A minibinder against a Bacillaceae RNase H domain protein

The starting design was a 63-residue minibinder that laid an extended loop and parts of three helices against its target, an RNase H type-1 domain-containing protein from Bacillaceae. All structures here were computed, and every judgment of binding came from a predicted score for the interface, with nothing measured.

Target: MLEVYTDAATKGNPGPSAIAIVWKKDKQQEVMTEAIGTYSNHEAEFYAVERALQLSIEYYPHEILSFRSDSKVVVDTIEKNYTGNAQFQPYLARITQLADAVPYFFIKWIPEKQNGQADKLARQTLKDM

Starting design: QREPNFRINPTKLREYMGIGPEHMKVVTATVAAMELIPDPEEAFRAGEAVLLDFRARIERENQ

Backbone model:
């Protein structure tokens, strides 16, 4: 099972944003960071999950994906497969479509303290912009 | 309506498990059972165990 940690950092709301993705399996890990332009806080978190799914399908197409996010808005929206928020709907639709291309996908909420590596990487990427 | 905390592609799961397409009905039945288990990690491990046991039986029958 491949563990996928995502986080986003945004300066302002909306504002310049960056994401970080950490893939972990056994004792191996891989990292991706990306400056993504202007996003709101919640949209940047949704985008981080979307981008992580895209890259997971490209690099790990046969893996079981266990996603971790410290955003309750993102996790709740994906678990319910529903949002009444027009800003989130396009992200949810794309995330759902991507998730259907893998054998097994789930996302779970983790406390911010447990997402420190992704958080640090996203904040550093934002700072270096 | 029941809403599982995970998403499954049964065809991709079948391929992941190394199970031939002629056995797709076993896979879809297993997925249906997995969707009754709320915890995603428990659901996957239960379904994996069933499908591994099935695959081992088929391999013995084909010897």
């Amino acid at each position: 099972m491949l563990e996928v940690y995502t986080d986003a950092a945004t300066k302002g709301n909306p504002g310049p944003s960056a994401i970080a993705i950490v893939w972990k399996k056994d004792k191996q890990q891989e990292v991706m960071t990306e400056a993504i332009g202007t996003y709101s806080n919640h949209e940047a978190e949704f985008y981080a999950v979307e981008r992580a799914l895209q890259l997971s399908i490209e690099y790990y197409p046969h893996e079981i994906l266990s996603f971790r996010s410290d955003s309750k808005v993102v996790v709740d929206t994906i678990e319910k497969n529903y949002t009444g928020n027009a800003q989130f709907q396009p992200y949810l639709a794309r995330i759902t479509q991507l998730a259907d291309a893998v054998p097994y996908f789930f996302i779970k909420w983790i406390p911010e303290k447990q997402n420190g590596q992704a958080d640090k990487l996203a904040r550093q990427t934002l700072k270096d912009m | 309506q029941r809403e599982p905390n995970f998403r499954i592609n049964p065809t991709k799961l079948r391929e992941y498990m190394g199970i031939g397409p002629e056995h797709m009905k076993v896979v879809t039945a297993t997925v249906a059972a997995m969707e009754l288990i709320p915890d995603p990690e428990e659901a996957f491990r239960a379904g994996e165990a069933v499908l591994l046991d099935f695959r081992a039986r088929i391999e013995r029958e084909n010897q």

In the binder's loop, R7 and N9 made backbone hydrogen bonds to target F105 and P103. Binder F6, I8, M34 and F44 gathered around target Y104, while binder E41 formed salt bridges with target R68 and K108.

The first mutant was F6Y/L13D. F6 had rested on target Y104 and F106, and L13, in helix 1, had grazed target P103. The predicted effect was strongly negative. No reliable pose emerged, perhaps because aspartate disturbed the helix, though either substitution could have been responsible.

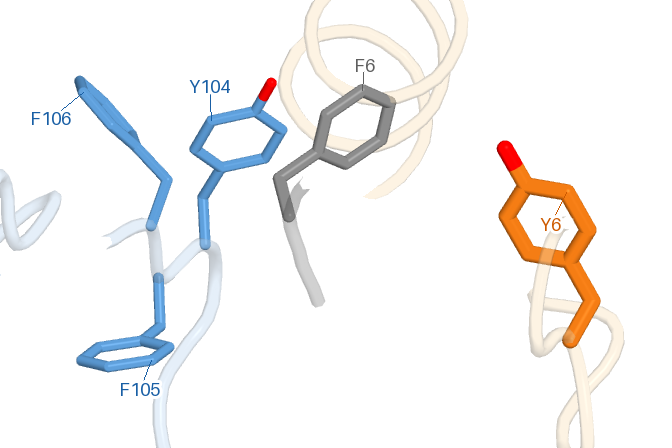
F6Y overlaid on the earlier pose by target Y104, F105 and F106, with the old side chain gray, the new orange and the target blue. Dashes in these pictures mark polar contacts in a single prediction; the text goes by what most predictions agree on, which may be fewer bonds.

P4R/N5S changed two loop residues that skimmed target E79, with N5 also brushing target F106. This mutant was superior by the score and became the working design. Both positions stayed peripheral, and a faint touch of S5 on target I107 hardly explained the gain.

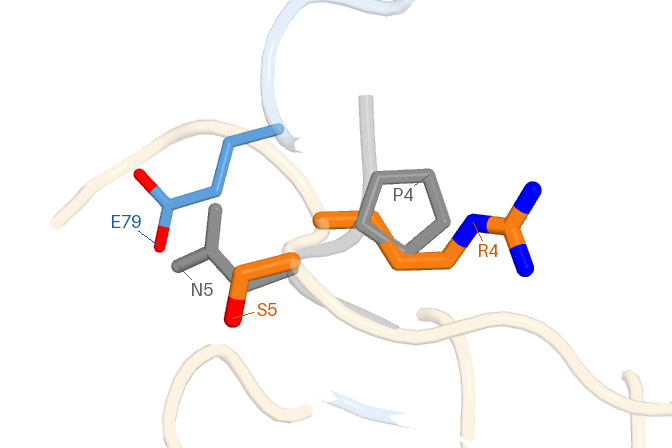
P4R/N5S near target E79.

K12W/L13Y put aromatics in helix 1, where K12 had lain against target V102 and P103, and L13 had just reached P103. A weaker binder was expected. W12 met target I64, P103 and Y104, but the pose shifted and binder R7 lost its backbone bond and its salt bridge to target D100. The added bulk may have displaced the loop.

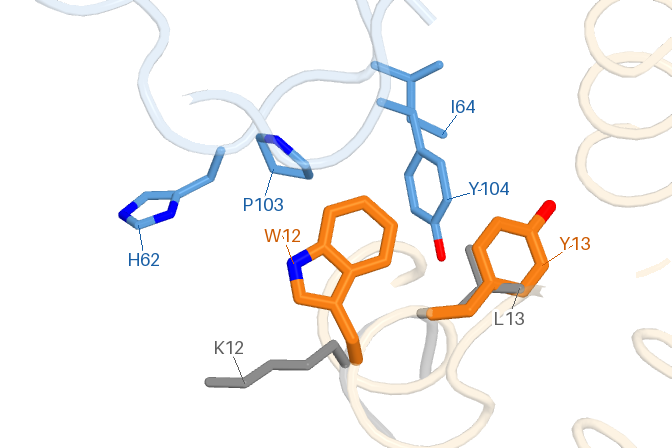
K12W/L13Y by target I64, P103 and Y104, with the old binder overlaid on the new pose.

E41F/F44W altered helix 3, where E41 had contacted target F106 and K108, and F44 had covered target M1, I64 and Y104. The predicted effect was about neutral, and the pair was not kept. W44 retained the same partners, while F41 lay on target M1 and F106, possibly offsetting the lost salt bridge.

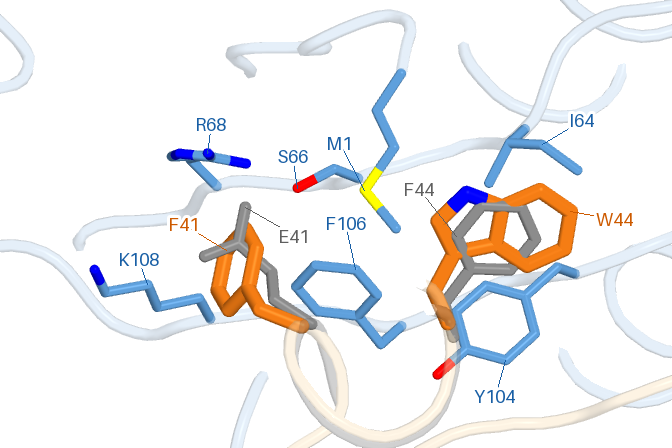
E41F/F44W among target M1, I64, Y104, F106 and K108.

I8F enlarged a loop residue that leaned on target Y104. The mutant was far inferior by the score. F8 still touched Y104, so the contacts gave no explanation, although branched isoleucine may have better suited an extended backbone.

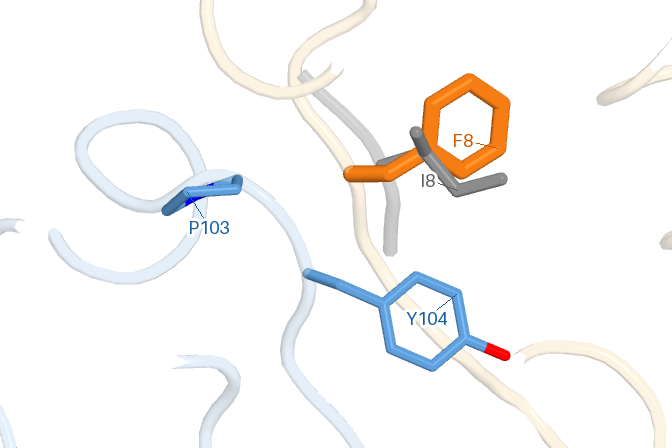
I8F beside target P103 and Y104.

K12F replaced the lysine lying over target V102 and P103. This was expected to be a much weaker binder. The ring kept both contacts and added target H62 and A101, suggesting that lysine's charge or flexibility mattered more than extra packing.

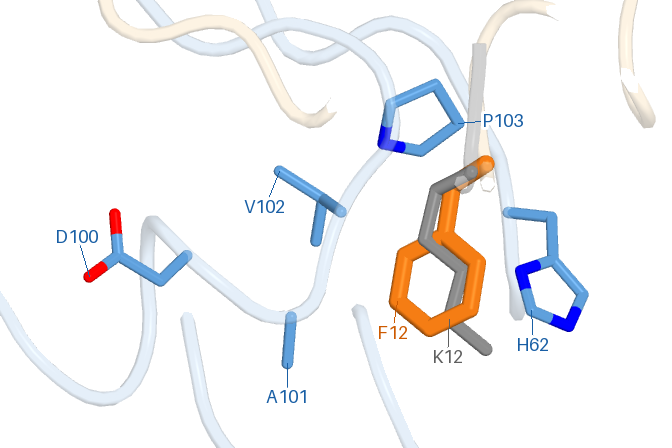
K12F with target H62, A101, V102 and P103.

S5N restored the original asparagine where serine had lightly touched target E79, F106 and I107. The predicted effect was positive, and this became the working design. N5 only brushed target F106, while binder E41 regained its salt bridge to target R68. With P4R now the sole difference from the start, the arginine earned credit for the net gain, perhaps through attraction to target E79.

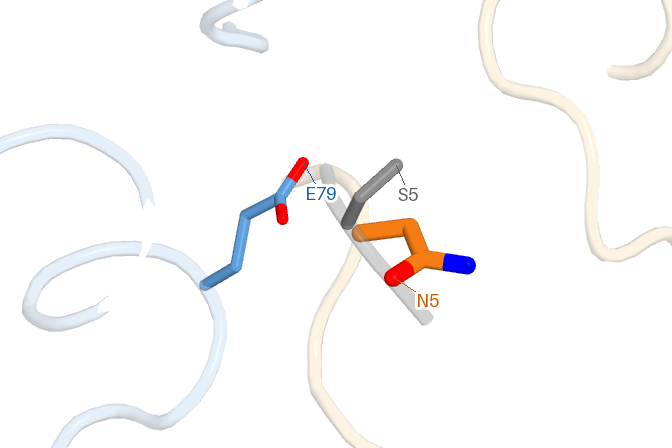
S5N near target E79.

In P40L/A43G, both sites lay in helix 3. P40 had packed against target F106 and hydrogen-bonded through its backbone to target Y104, which A43 scarcely reached. The mutant was far inferior by the score and could not be placed reliably. Losing proline's rigidity or introducing glycine might have loosened the helix.

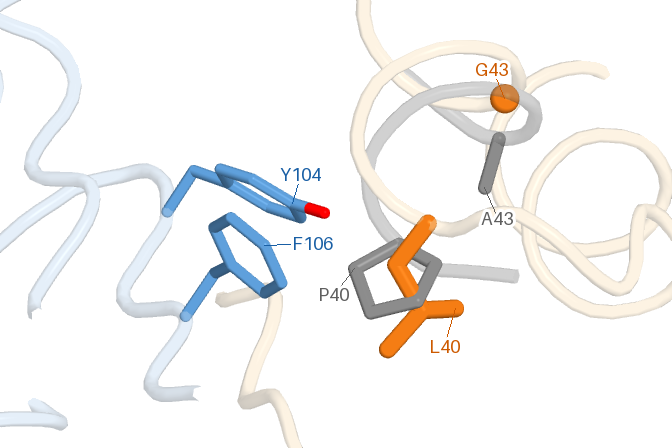
P40L/A43G beside target Y104 and F106.

E3Y/M34F changed a loop residue on target K80 and a helix 2 residue on target Y104. The predicted effect was sharply negative. Both rings kept those partners, but contacts elsewhere rearranged, with binder K12 leaving target V102. Crowding around Y104 was one possible cause.

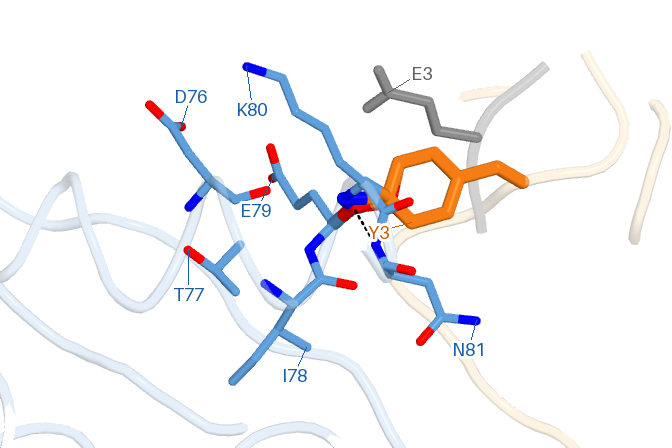
E3Y near target E79, K80 and N81.

F6R/Y16F replaced the loop phenylalanine on target Y104 and the helix 1 tyrosine on target H62, I64 and P103. It was expected to be a stronger binder, and both substitutions entered the working design. R6 still lay on Y104, F16 added target E63, and binder D39 and P40 engaged target K108. Arginine can stack against an aromatic ring, which may have helped, but neither substitution was tested alone.

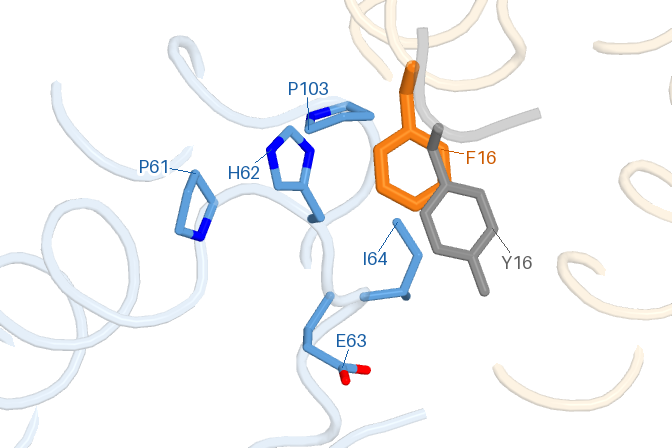
Y16F among target H62, E63, I64 and P103.

N9D/A43E introduced two acids. N9 had hydrogen-bonded to the backbone of target D100 and P103, whereas A43 had grazed target Y104. A much weaker binder was expected, with no dependable pose. Aspartate lacks asparagine's side-chain hydrogen-bond donor and might also have been repelled by D100, though E43 could have contributed.

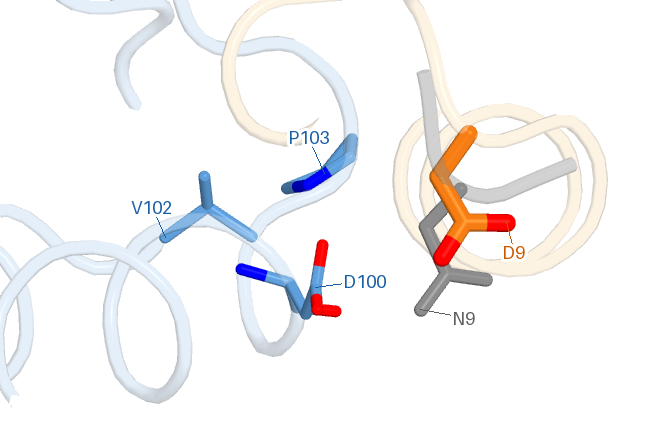
N9D overlaid on the earlier pose by target D100, V102 and P103.

K12M/P40T exchanged the lysine on target V102 and P103 and the proline contacting target Y104, F106 and K108. By the score it was far inferior, and its placement was uncertain. Methionine offered similar length without the charge, but the missing proline was an equally plausible cause.

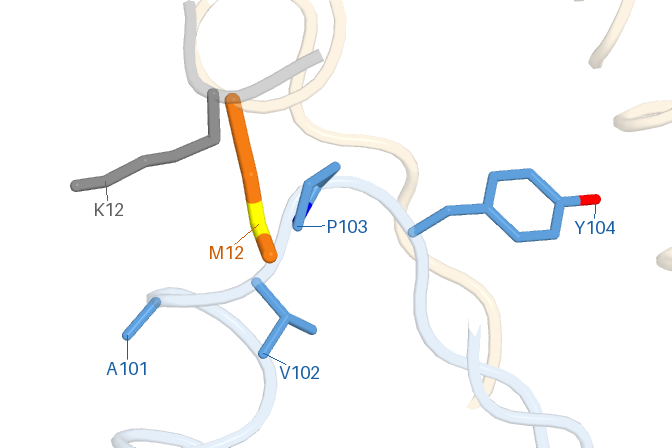
K12M overlaid on the earlier pose by target V102 and P103.

R6K/N9Y changed the loop at its contact with target Y104 and its hydrogen bonds to target D100 and P103. The predicted effect was heavily negative. No convincing complex formed in the model. Lysine preserved the charge at position 6, making the loss of the small N9 amide the likelier, though unproven, cause.

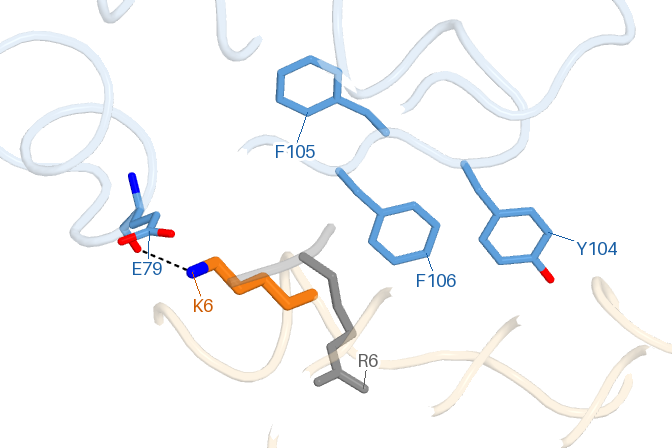
R6K near target E79, Y104 and F106.

K12F was then tried on the updated working design, where lysine still rested on target V102 and P103. Again a far weaker binder was expected. This time there was no trustworthy pose, reinforcing the inference that a rigid, uncharged ring suited this site poorly.

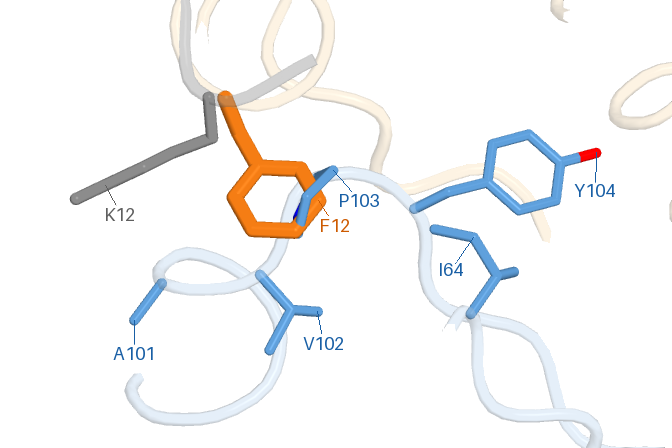
K12F overlaid on the earlier pose by target V102, P103 and Y104.

F16A removed the helix 1 ring that spanned target H62, E63, I64 and P103. The score was essentially unchanged, and F16 stayed. Alanine still reached H62 and P103, while the salt bridges from binder D39 to target K108 and binder E41 to target R68 disappeared. Neither the ring nor those bridges appeared essential.

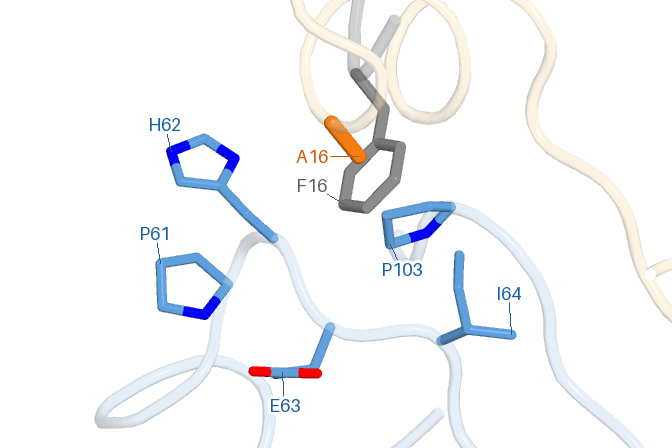
F16A with target H62, E63, I64 and P103.

K12W/D39K replaced the lysine on target V102 and P103 and reversed the charge of a loop aspartate paired with target K108. The mutant was greatly inferior by the score and had no settled pose. Bulk at position 12, repulsion from K108, or both could have been responsible.

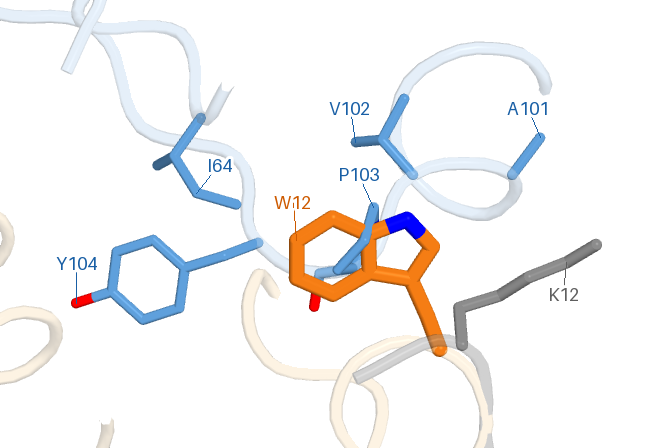
K12W overlaid on the earlier pose by target V102, P103 and Y104.

N5L put a hydrophobic side chain where the loop asparagine had skimmed target E79, F105, F106 and I107. Its predicted effect was strongly negative. L5 packed against E79, while binder L13 left target P103 and binder D39 and P40 left target K108. Since serine had also trailed asparagine, this loop may have preferred asparagine's backbone shape.

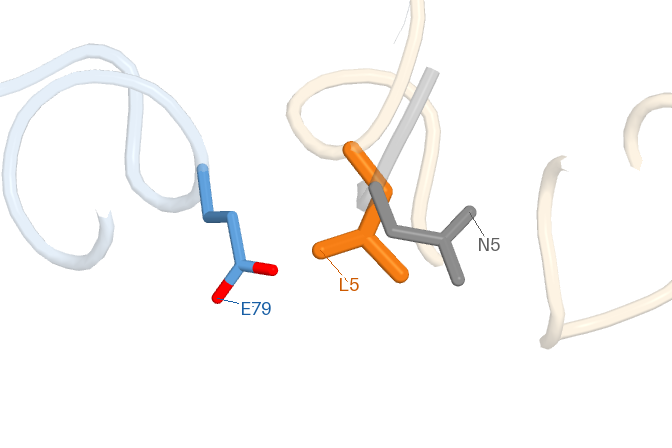
N5L near target E79.

R7E/I8F altered neighboring loop residues. R7 had paired with target D100 and lain along target F105, and I8 had leaned on target Y104. A much weaker binder was expected. The pose moved, E7 found no lasting partner, F8 merely grazed target F106, and binder N9 lost its hydrogen bonds. Repulsion from D100 was plausible, but I8F had already been very costly alone.

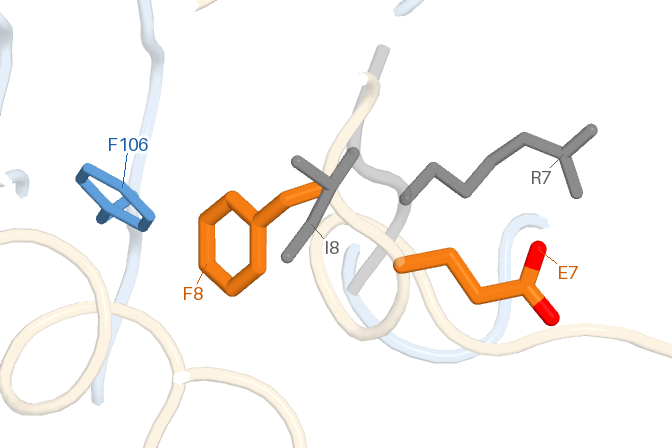
R7E/I8F near target F106, with the old binder overlaid on the new pose.

The best design overall carried P4R/F6R/Y16F. It was far superior to the start by the score, and its interface was predicted with confidence.

Final design: QRERNRRINPTKLREFMGIGPEHMKVVTATVAAMELIPDPEEAFRAGEAVLLDFRARIERENQ

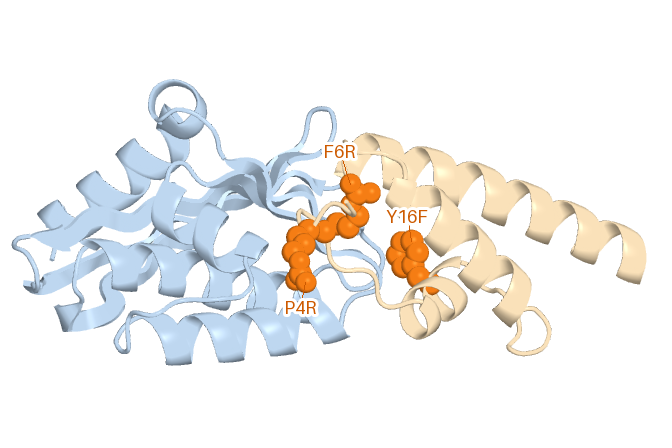
The final complex, with the target pale blue, the binder pale orange and the side chains of P4R/F6R/Y16F as orange spheres.

The predictions favored a binder whose loop ran along target D100 to F105, with arginine at 7 facing D100, isoleucine at 8 on Y104, and asparagine at 9 bonding to the target backbone. They favored a flexible lysine at binder position 12 over target V102 and P103, and retained the nonpolar binder residues M34, P40 and F44 around target Y104 and F106. At the binder's edge, they preferred arginine at 4 and asparagine at 5, along with arginine at 6 when paired with phenylalanine at 16.

Binder position 16 tolerated alanine, and positions 41 and 44 together accepted larger aromatics. The clearest things to avoid were phenylalanine at 8 or 12 and leucine at 5. Replacing binder R7, N9, M34 or P40 also looked unfavorable, though only paired substitutions tested them. Above all, the predictions favored keeping the loop's hydrogen bonds and fit over adding hydrophobic bulk.